Side-chain replacements in a minibinder against a DUF2577 family protein

The surface our binder covers runs from a helix near the start of the target across a set of strands and their neighbouring loops, mixing nonpolar and charged side chains. The target is a DUF2577 family protein from Bacillaceae, and the binder has 64 residues in three helices. All structures and binding outcomes here are computational predictions rather than measurements, so experiments might disagree.

The target sequence: MDPITEFAKMIRERDNPTIVSMTTGTVISPLPNIVIKLNDIVTLDQSKLIVAEHIYLHYQYPGPTWLQAGDEVILMPTVDEQMYIMLDRVGESHVT

The starting binder: PSLEELKRIVARAKRIIRGEETERDAIEDHYDFVREQLGKATDPDTRRILMTIILYLVKVLASQ

Computed backbone of the complex, before any changes:
């Protein structure tokens, strides 16, 4: 009956490590010298980030949607590494 | 998002994951909408649901 509750239970019962590890971070420095603050202790630079190609295509300066300091990004750590995949920006209206 | 909006977001995500909605443009529109809703959500459980949907939609888009 409640699809939200059903979906949440499915996720918790399956205990998918990739899903559990997803998080967000805050942009400190935009492209091309991207730096992301994960928390008060951990900061990620390009040596720790795998940036999805569409981010380079759509979020570089100069452009109306460029990734700015203070923006939030979706991150997923690699299974066996200390690297993070940057998937996309949080909270973007479609730009036309 | 409201509780009702979240229910609709989840329901559409399930249809996309099951292959019941297959138009790439439509899937991308939902992906963009979910990212927008994540930026508006403050509830941790809601945010986790939305991030999970984003991951699955990325997987669907990558499979095309």

Each trial alters the running best and is compared with it. Residues belong to the binder unless I assign them to the target.

Trial 1. We begin with Tyr31His/Ile53Val. Tyr31, in helix 2, lies against target Asp88 and hydrogen-bonds to it, while Ile53, in helix 3, touches target Phe7. The pair ranks better and is carried forward. Histidine keeps the hydrogen bond, and valine still meets target Phe7. Smaller side chains may fit more comfortably, though this trial cannot divide the credit.

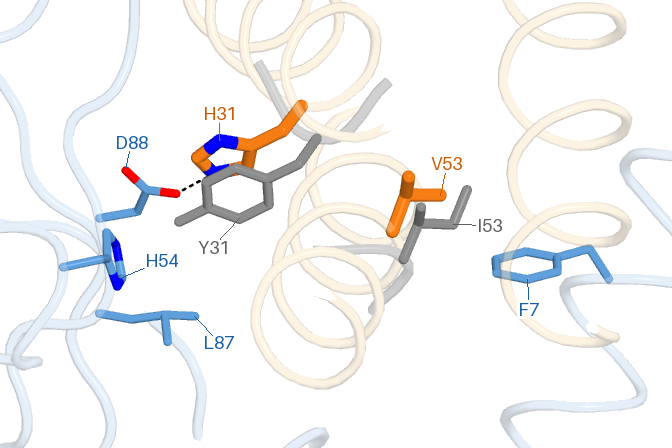
Tyr31His/Ile53Val near target Phe7 and Asp88, with old side chains gray, new ones orange and target residues blue. Here and below, any dashes link polar atoms that lie close in one sampled model; the description keeps to bonds found in a majority of the models.

Trial 2. Glu36Val changes a helix 2 glutamate that rests against target Glu92. It is predicted to stabilize the complex, and we keep it. Valine touches the same neighbour, so the likely benefit is relief from repulsion between negative charges.

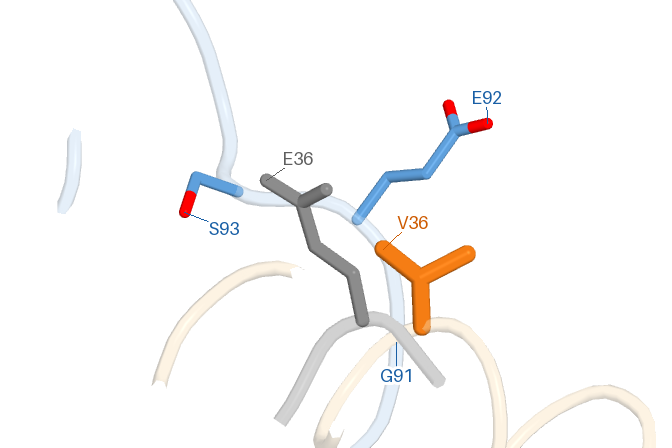
Glu36Val beside target Gly91, Glu92 and Ser93.

Trial 3. Val53Ile restores isoleucine where valine contacts target Phe7. The ranking is essentially unchanged, and valine stays. Isoleucine meets the same ring, apparently serving just as well, which suggests that the gain in trial 1 owes more to His31.

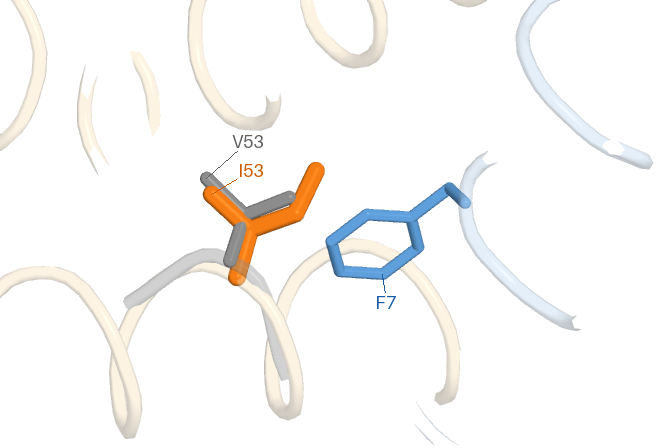
Val53Ile next to target Phe7.

Trial 4. Ile54His/Leu55Trp alters adjacent residues in helix 3. Ile54 touches target Ile74 and Asp88, and Leu55 sits among target Ile19, Met22, Met76 and Leu87. This variant ranks far worse. Both new residues keep those neighbours, and binder His54 even hydrogen-bonds to target Asp88, so the contacts alone do not explain it. Crowding by tryptophan or burial of a polar histidine could be responsible.

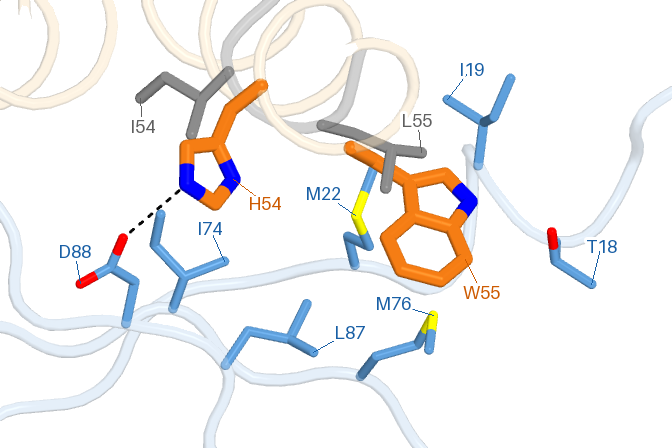
Ile54His/Leu55Trp among target Ile19, Met22, Ile74, Met76, Leu87 and Asp88.

Trial 5. Now consider Lys14Leu/Thr52Gln. Lys14, in helix 1, forms a salt bridge with target Glu6 and touches target Phe7; Thr52, in helix 3, meets target Phe7, Ile11 and Ile19. Together the replacements are predicted to stabilize the complex, and both join the running best. Leucine gives up the salt bridge but lies along target Pro3, Glu6 and Phe7. Glutamine keeps threonine's partners, and Tyr56 gains contact with target Phe7 and Met10. Fuller coverage of the target helix may explain the gain, with neither replacement tested alone.

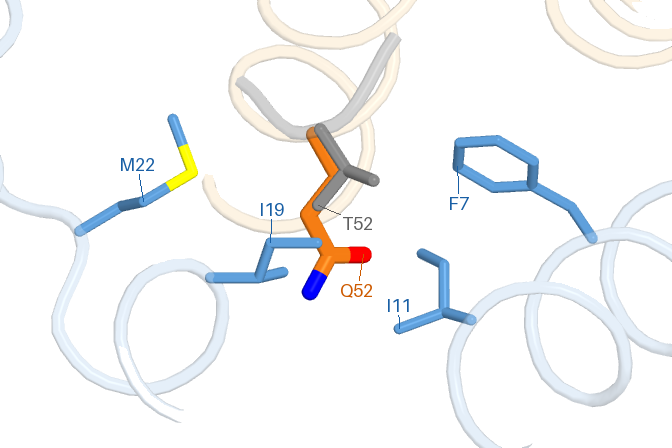
Thr52Gln with target Phe7, Ile11, Ile19 and Met22.

Trial 6. Leu14Gly removes the side chain lying on target Pro3, Glu6 and Phe7. The result ranks worse. Glycine only grazes target Phe7 and Met10, and although Ile17 gains contacts, Gln52 loses target Phe7 and Ile11. Lost nonpolar packing is a plausible cause, and glycine may also loosen helix 1.

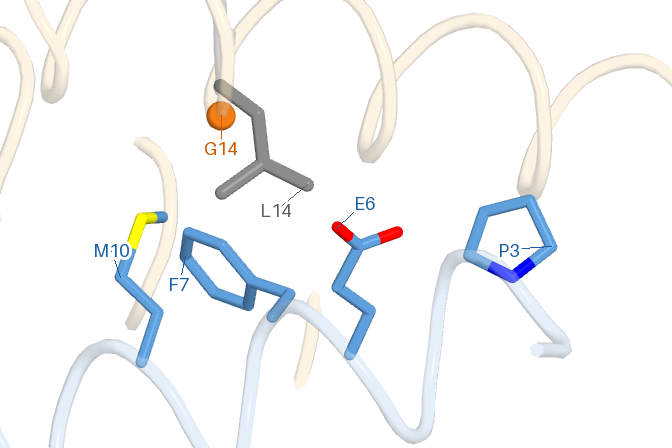
Leu14Gly facing target Pro3, Glu6, Phe7 and Met10.

Trial 7. His31Leu/Arg47Asn involves two polar sites. His31 touches target His58 and hydrogen-bonds to target Asp88, while Arg47, in helix 3, makes a salt bridge with target Glu72. The variant ranks far worse, and the model cannot place it reliably on the target. Leucine's side chain cannot hydrogen-bond and asparagine has no charge, so either loss could matter.

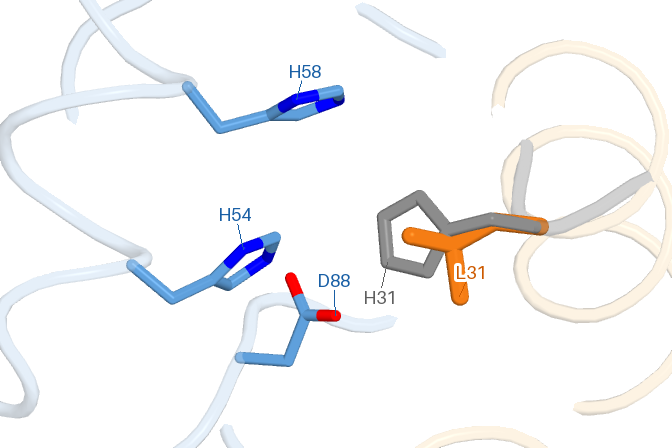
His31Leu, overlaid on the running best's pose, near target His54, His58 and Asp88.

Trial 8. In Val36Gln/Met51Val, the outgoing valine touches target Glu92, and the methionine reaches from helix 3 to target Met22, Thr23 and Ile74. The prediction is a strongly destabilized complex, with no dependable binding arrangement. A short, branched valine may lack methionine's reach, although the glutamine could also contribute.

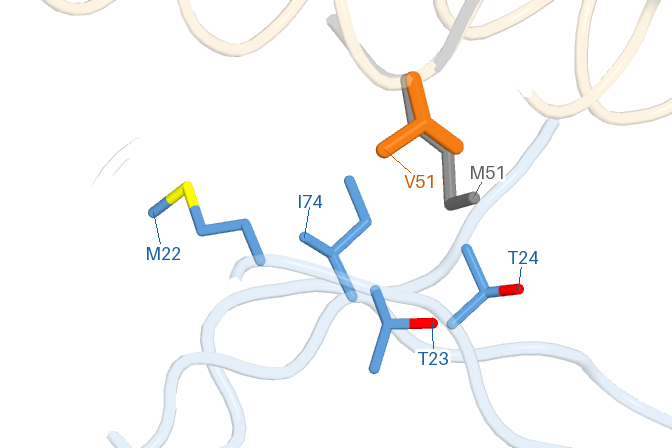
Met51Val near target Met22, Thr23, Thr24 and Ile74.

Trial 9. Next comes Arg35Asp/Tyr56Val. Arg35, in helix 2, rests on target Asp88 and hydrogen-bonds to target Tyr59 and the backbone of target Arg89 and Gly91. Tyr56, in helix 3, covers target Phe7, Met10, Ile11 and Ile19. This pair ranks far worse, leaving the binder's position uncertain. Aspartate may be repelled by target Asp88, and valine would cover less surface than the aromatic ring; we cannot separate these effects.

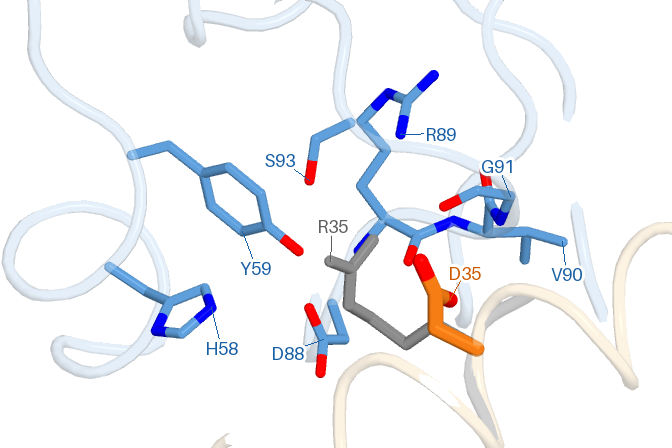
Arg35Asp, superimposed on the running best's pose, with target Tyr59, Asp88, Arg89 and Gly91.

Trial 10. Val58Ala shortens a helix 3 residue that contacts target His54 and Leu87. The replacement is predicted to destabilize the complex. Alanine makes no consistent contact with the target, and His31 loses its hydrogen bond to target Asp88. Arg35 and Arg47 gain polar interactions, but these apparently do not make up for the losses.

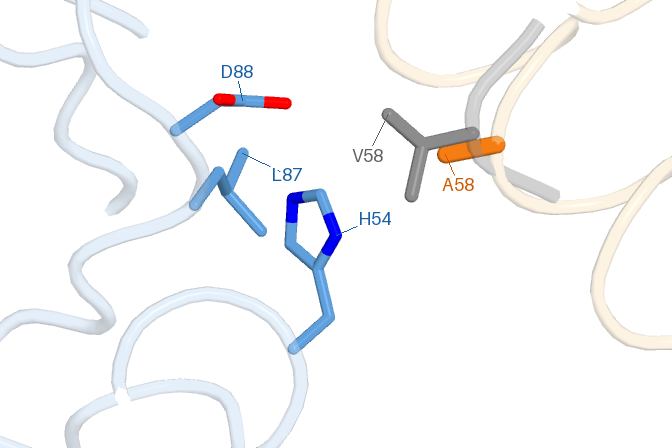
Val58Ala beside target His54, Leu87 and Asp88.

Trial 11. His31Arg/Gln52Tyr exchanges the histidine at target His58 and Asp88, along with the glutamine on target Phe7, Ile11 and Ile19. Against the running best, it ranks far worse. Arginine merely brushes target Asp88 despite their opposite charges, while tyrosine trades target Ile19 for target Met22. One or both may be too large to sit well.

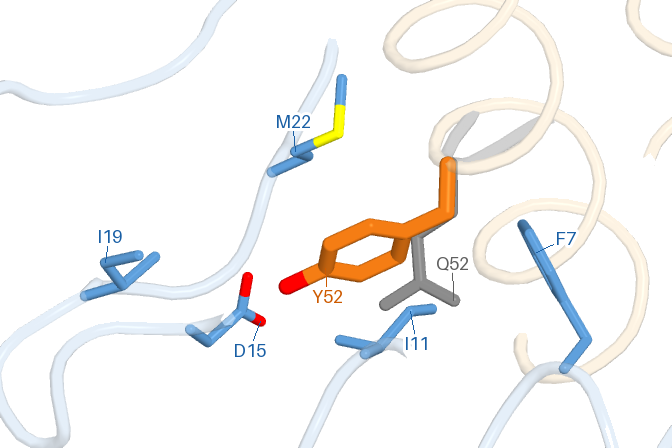
Gln52Tyr among target Phe7, Ile11, Ile19 and Met22.

Trial 12. Ile54Arg puts a positive charge where isoleucine touches target Ile74 and Asp88. On its own, this is predicted to destabilize the complex greatly, and no trustworthy placement emerges. The site probably needs compact nonpolar packing, which a long, charged side chain supplies poorly even with an acid nearby.

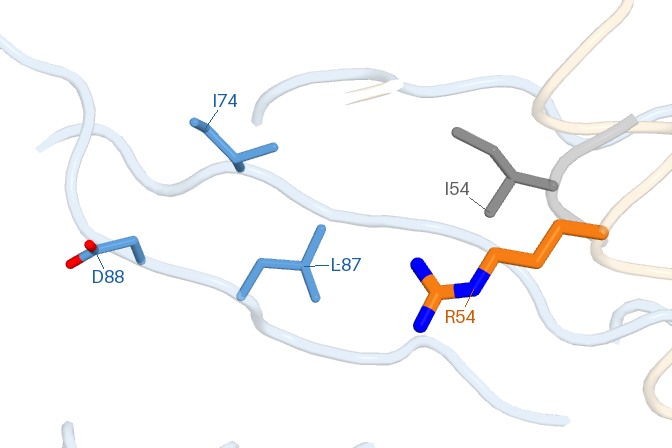
Ile54Arg with target Ile74, Leu87 and Asp88.

Trial 13. With Arg35Glu/Ile49Leu, we revisit the arginine at target Tyr59, Asp88, Arg89 and Gly91, and change a helix 3 isoleucine that skims target Ile4 and Phe7. The combination ranks far worse. Leucine now packs against those two residues. Glutamate keeps the hydrogen bond to target Tyr59, but loses arginine's side-chain bonds to the target backbone and sits close to target Asp88. Those losses and charge repulsion are the likelier cause, though leucine may share the cost.

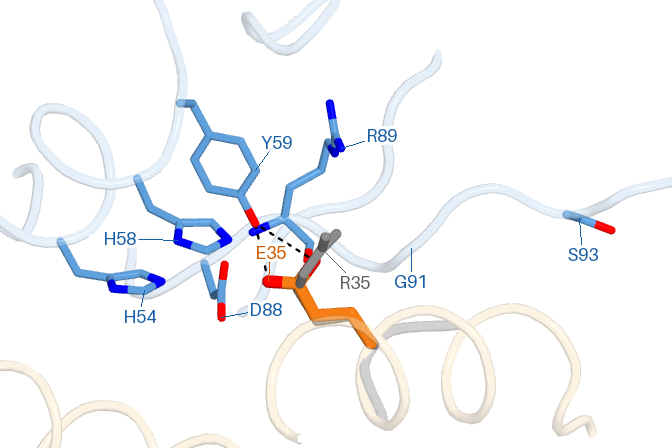
Arg35Glu near target Tyr59, Asp88, Arg89 and Gly91.

Trial 14. Leu14Ser/Leu38Arg replaces the leucine on target Pro3, Glu6 and Phe7, and another, in helix 2, on target Ile74 and Val90. A large destabilization is predicted, and the binding geometry is too uncertain to read. Both replacements bring polar groups to largely nonpolar surfaces, so either could be costly.

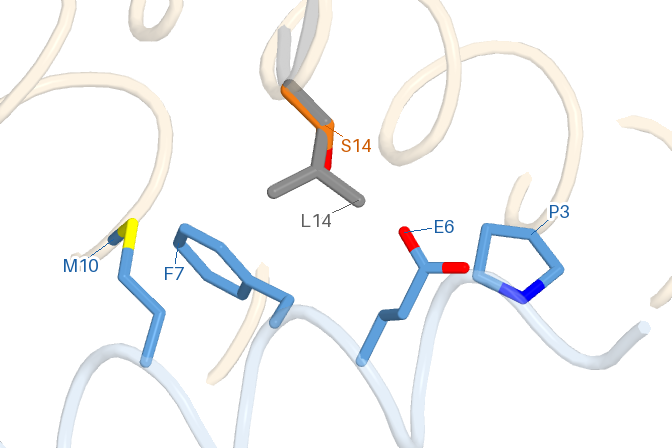
Leu14Ser, laid over the running best's pose, with target Pro3, Glu6, Phe7 and Met10.

Trial 15. Leu38Ile swaps the leucine against target Ile74 and Val90 for its isomer. It ranks worse. Isoleucine retains target Val90 but no longer reaches target Ile74, suggesting that where the side chain branches matters even when its size and nonpolar character stay the same.

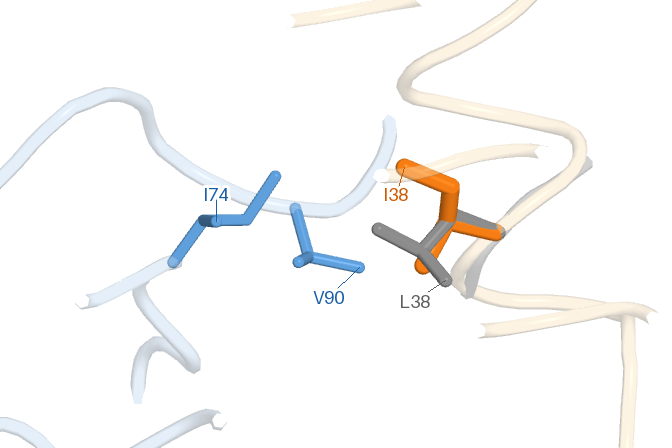
Leu38Ile beside target Ile74 and Val90.

Trial 16. Arg18Lys/Met51Ser changes a helix 1 arginine salt-bridged to target Glu6, and the methionine on target Met22, Thr23 and Ile74. The design ranks far worse. Lysine preserves the salt bridge, whereas serine touches only target Met22. As in trial 8, losing methionine is the natural suspect, but neither trial isolates it.

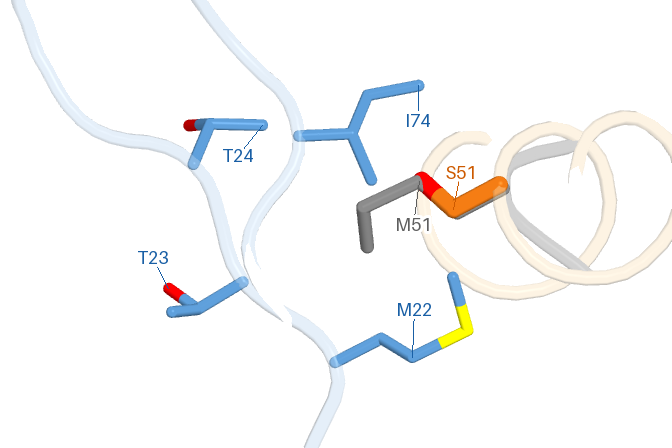
Met51Ser with target Met22, Thr23, Thr24 and Ile74.

The best design overall comes from trial 5. It carries Lys14Leu/Tyr31His/Glu36Val/Thr52Gln/Ile53Val, ranks far better than the start, and has a confidently predicted interface.

Its sequence: PSLEELKRIVARALRIIRGEETERDAIEDHHDFVRVQLGKATDPDTRRILMQVILYLVKVLASQ

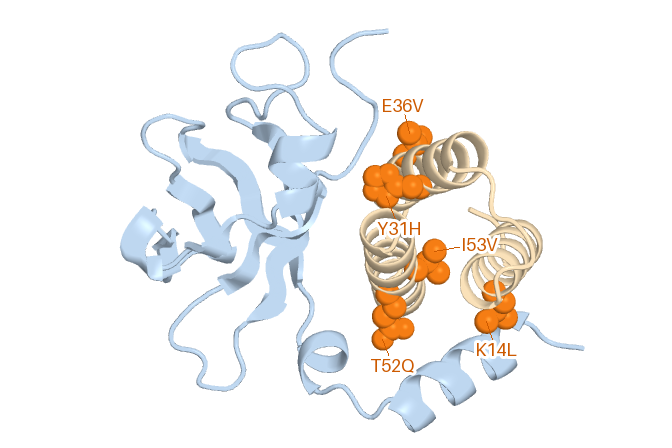
The whole final complex, with the target pale blue, the binder pale orange and side chains that differ from the start as orange spheres.

So what does this target want from a binder? The predictions favor a closely fitted nonpolar face: Leu38 and Ile54 against target Ile74, Val58 against target Leu87, and Leu14 along the helix bearing target Phe7. Position 53 accepts valine or isoleucine. Paired replacements give more tentative support to a long methionine at 51, glutamine at 52, leucine at 55 and an aromatic ring at 56.

Around that face, the predictions favor neutral valine over glutamate at 36, beside target Glu92. Again on paired evidence, they prefer hydrogen-bonding His31 and Arg35 near target Asp88, and positive Arg47 opposite target Glu72. They argue against acids near the target's own acids, against charge or extra bulk in the nonpolar centre, and against shortening the side chains that reach its hydrophobic patches.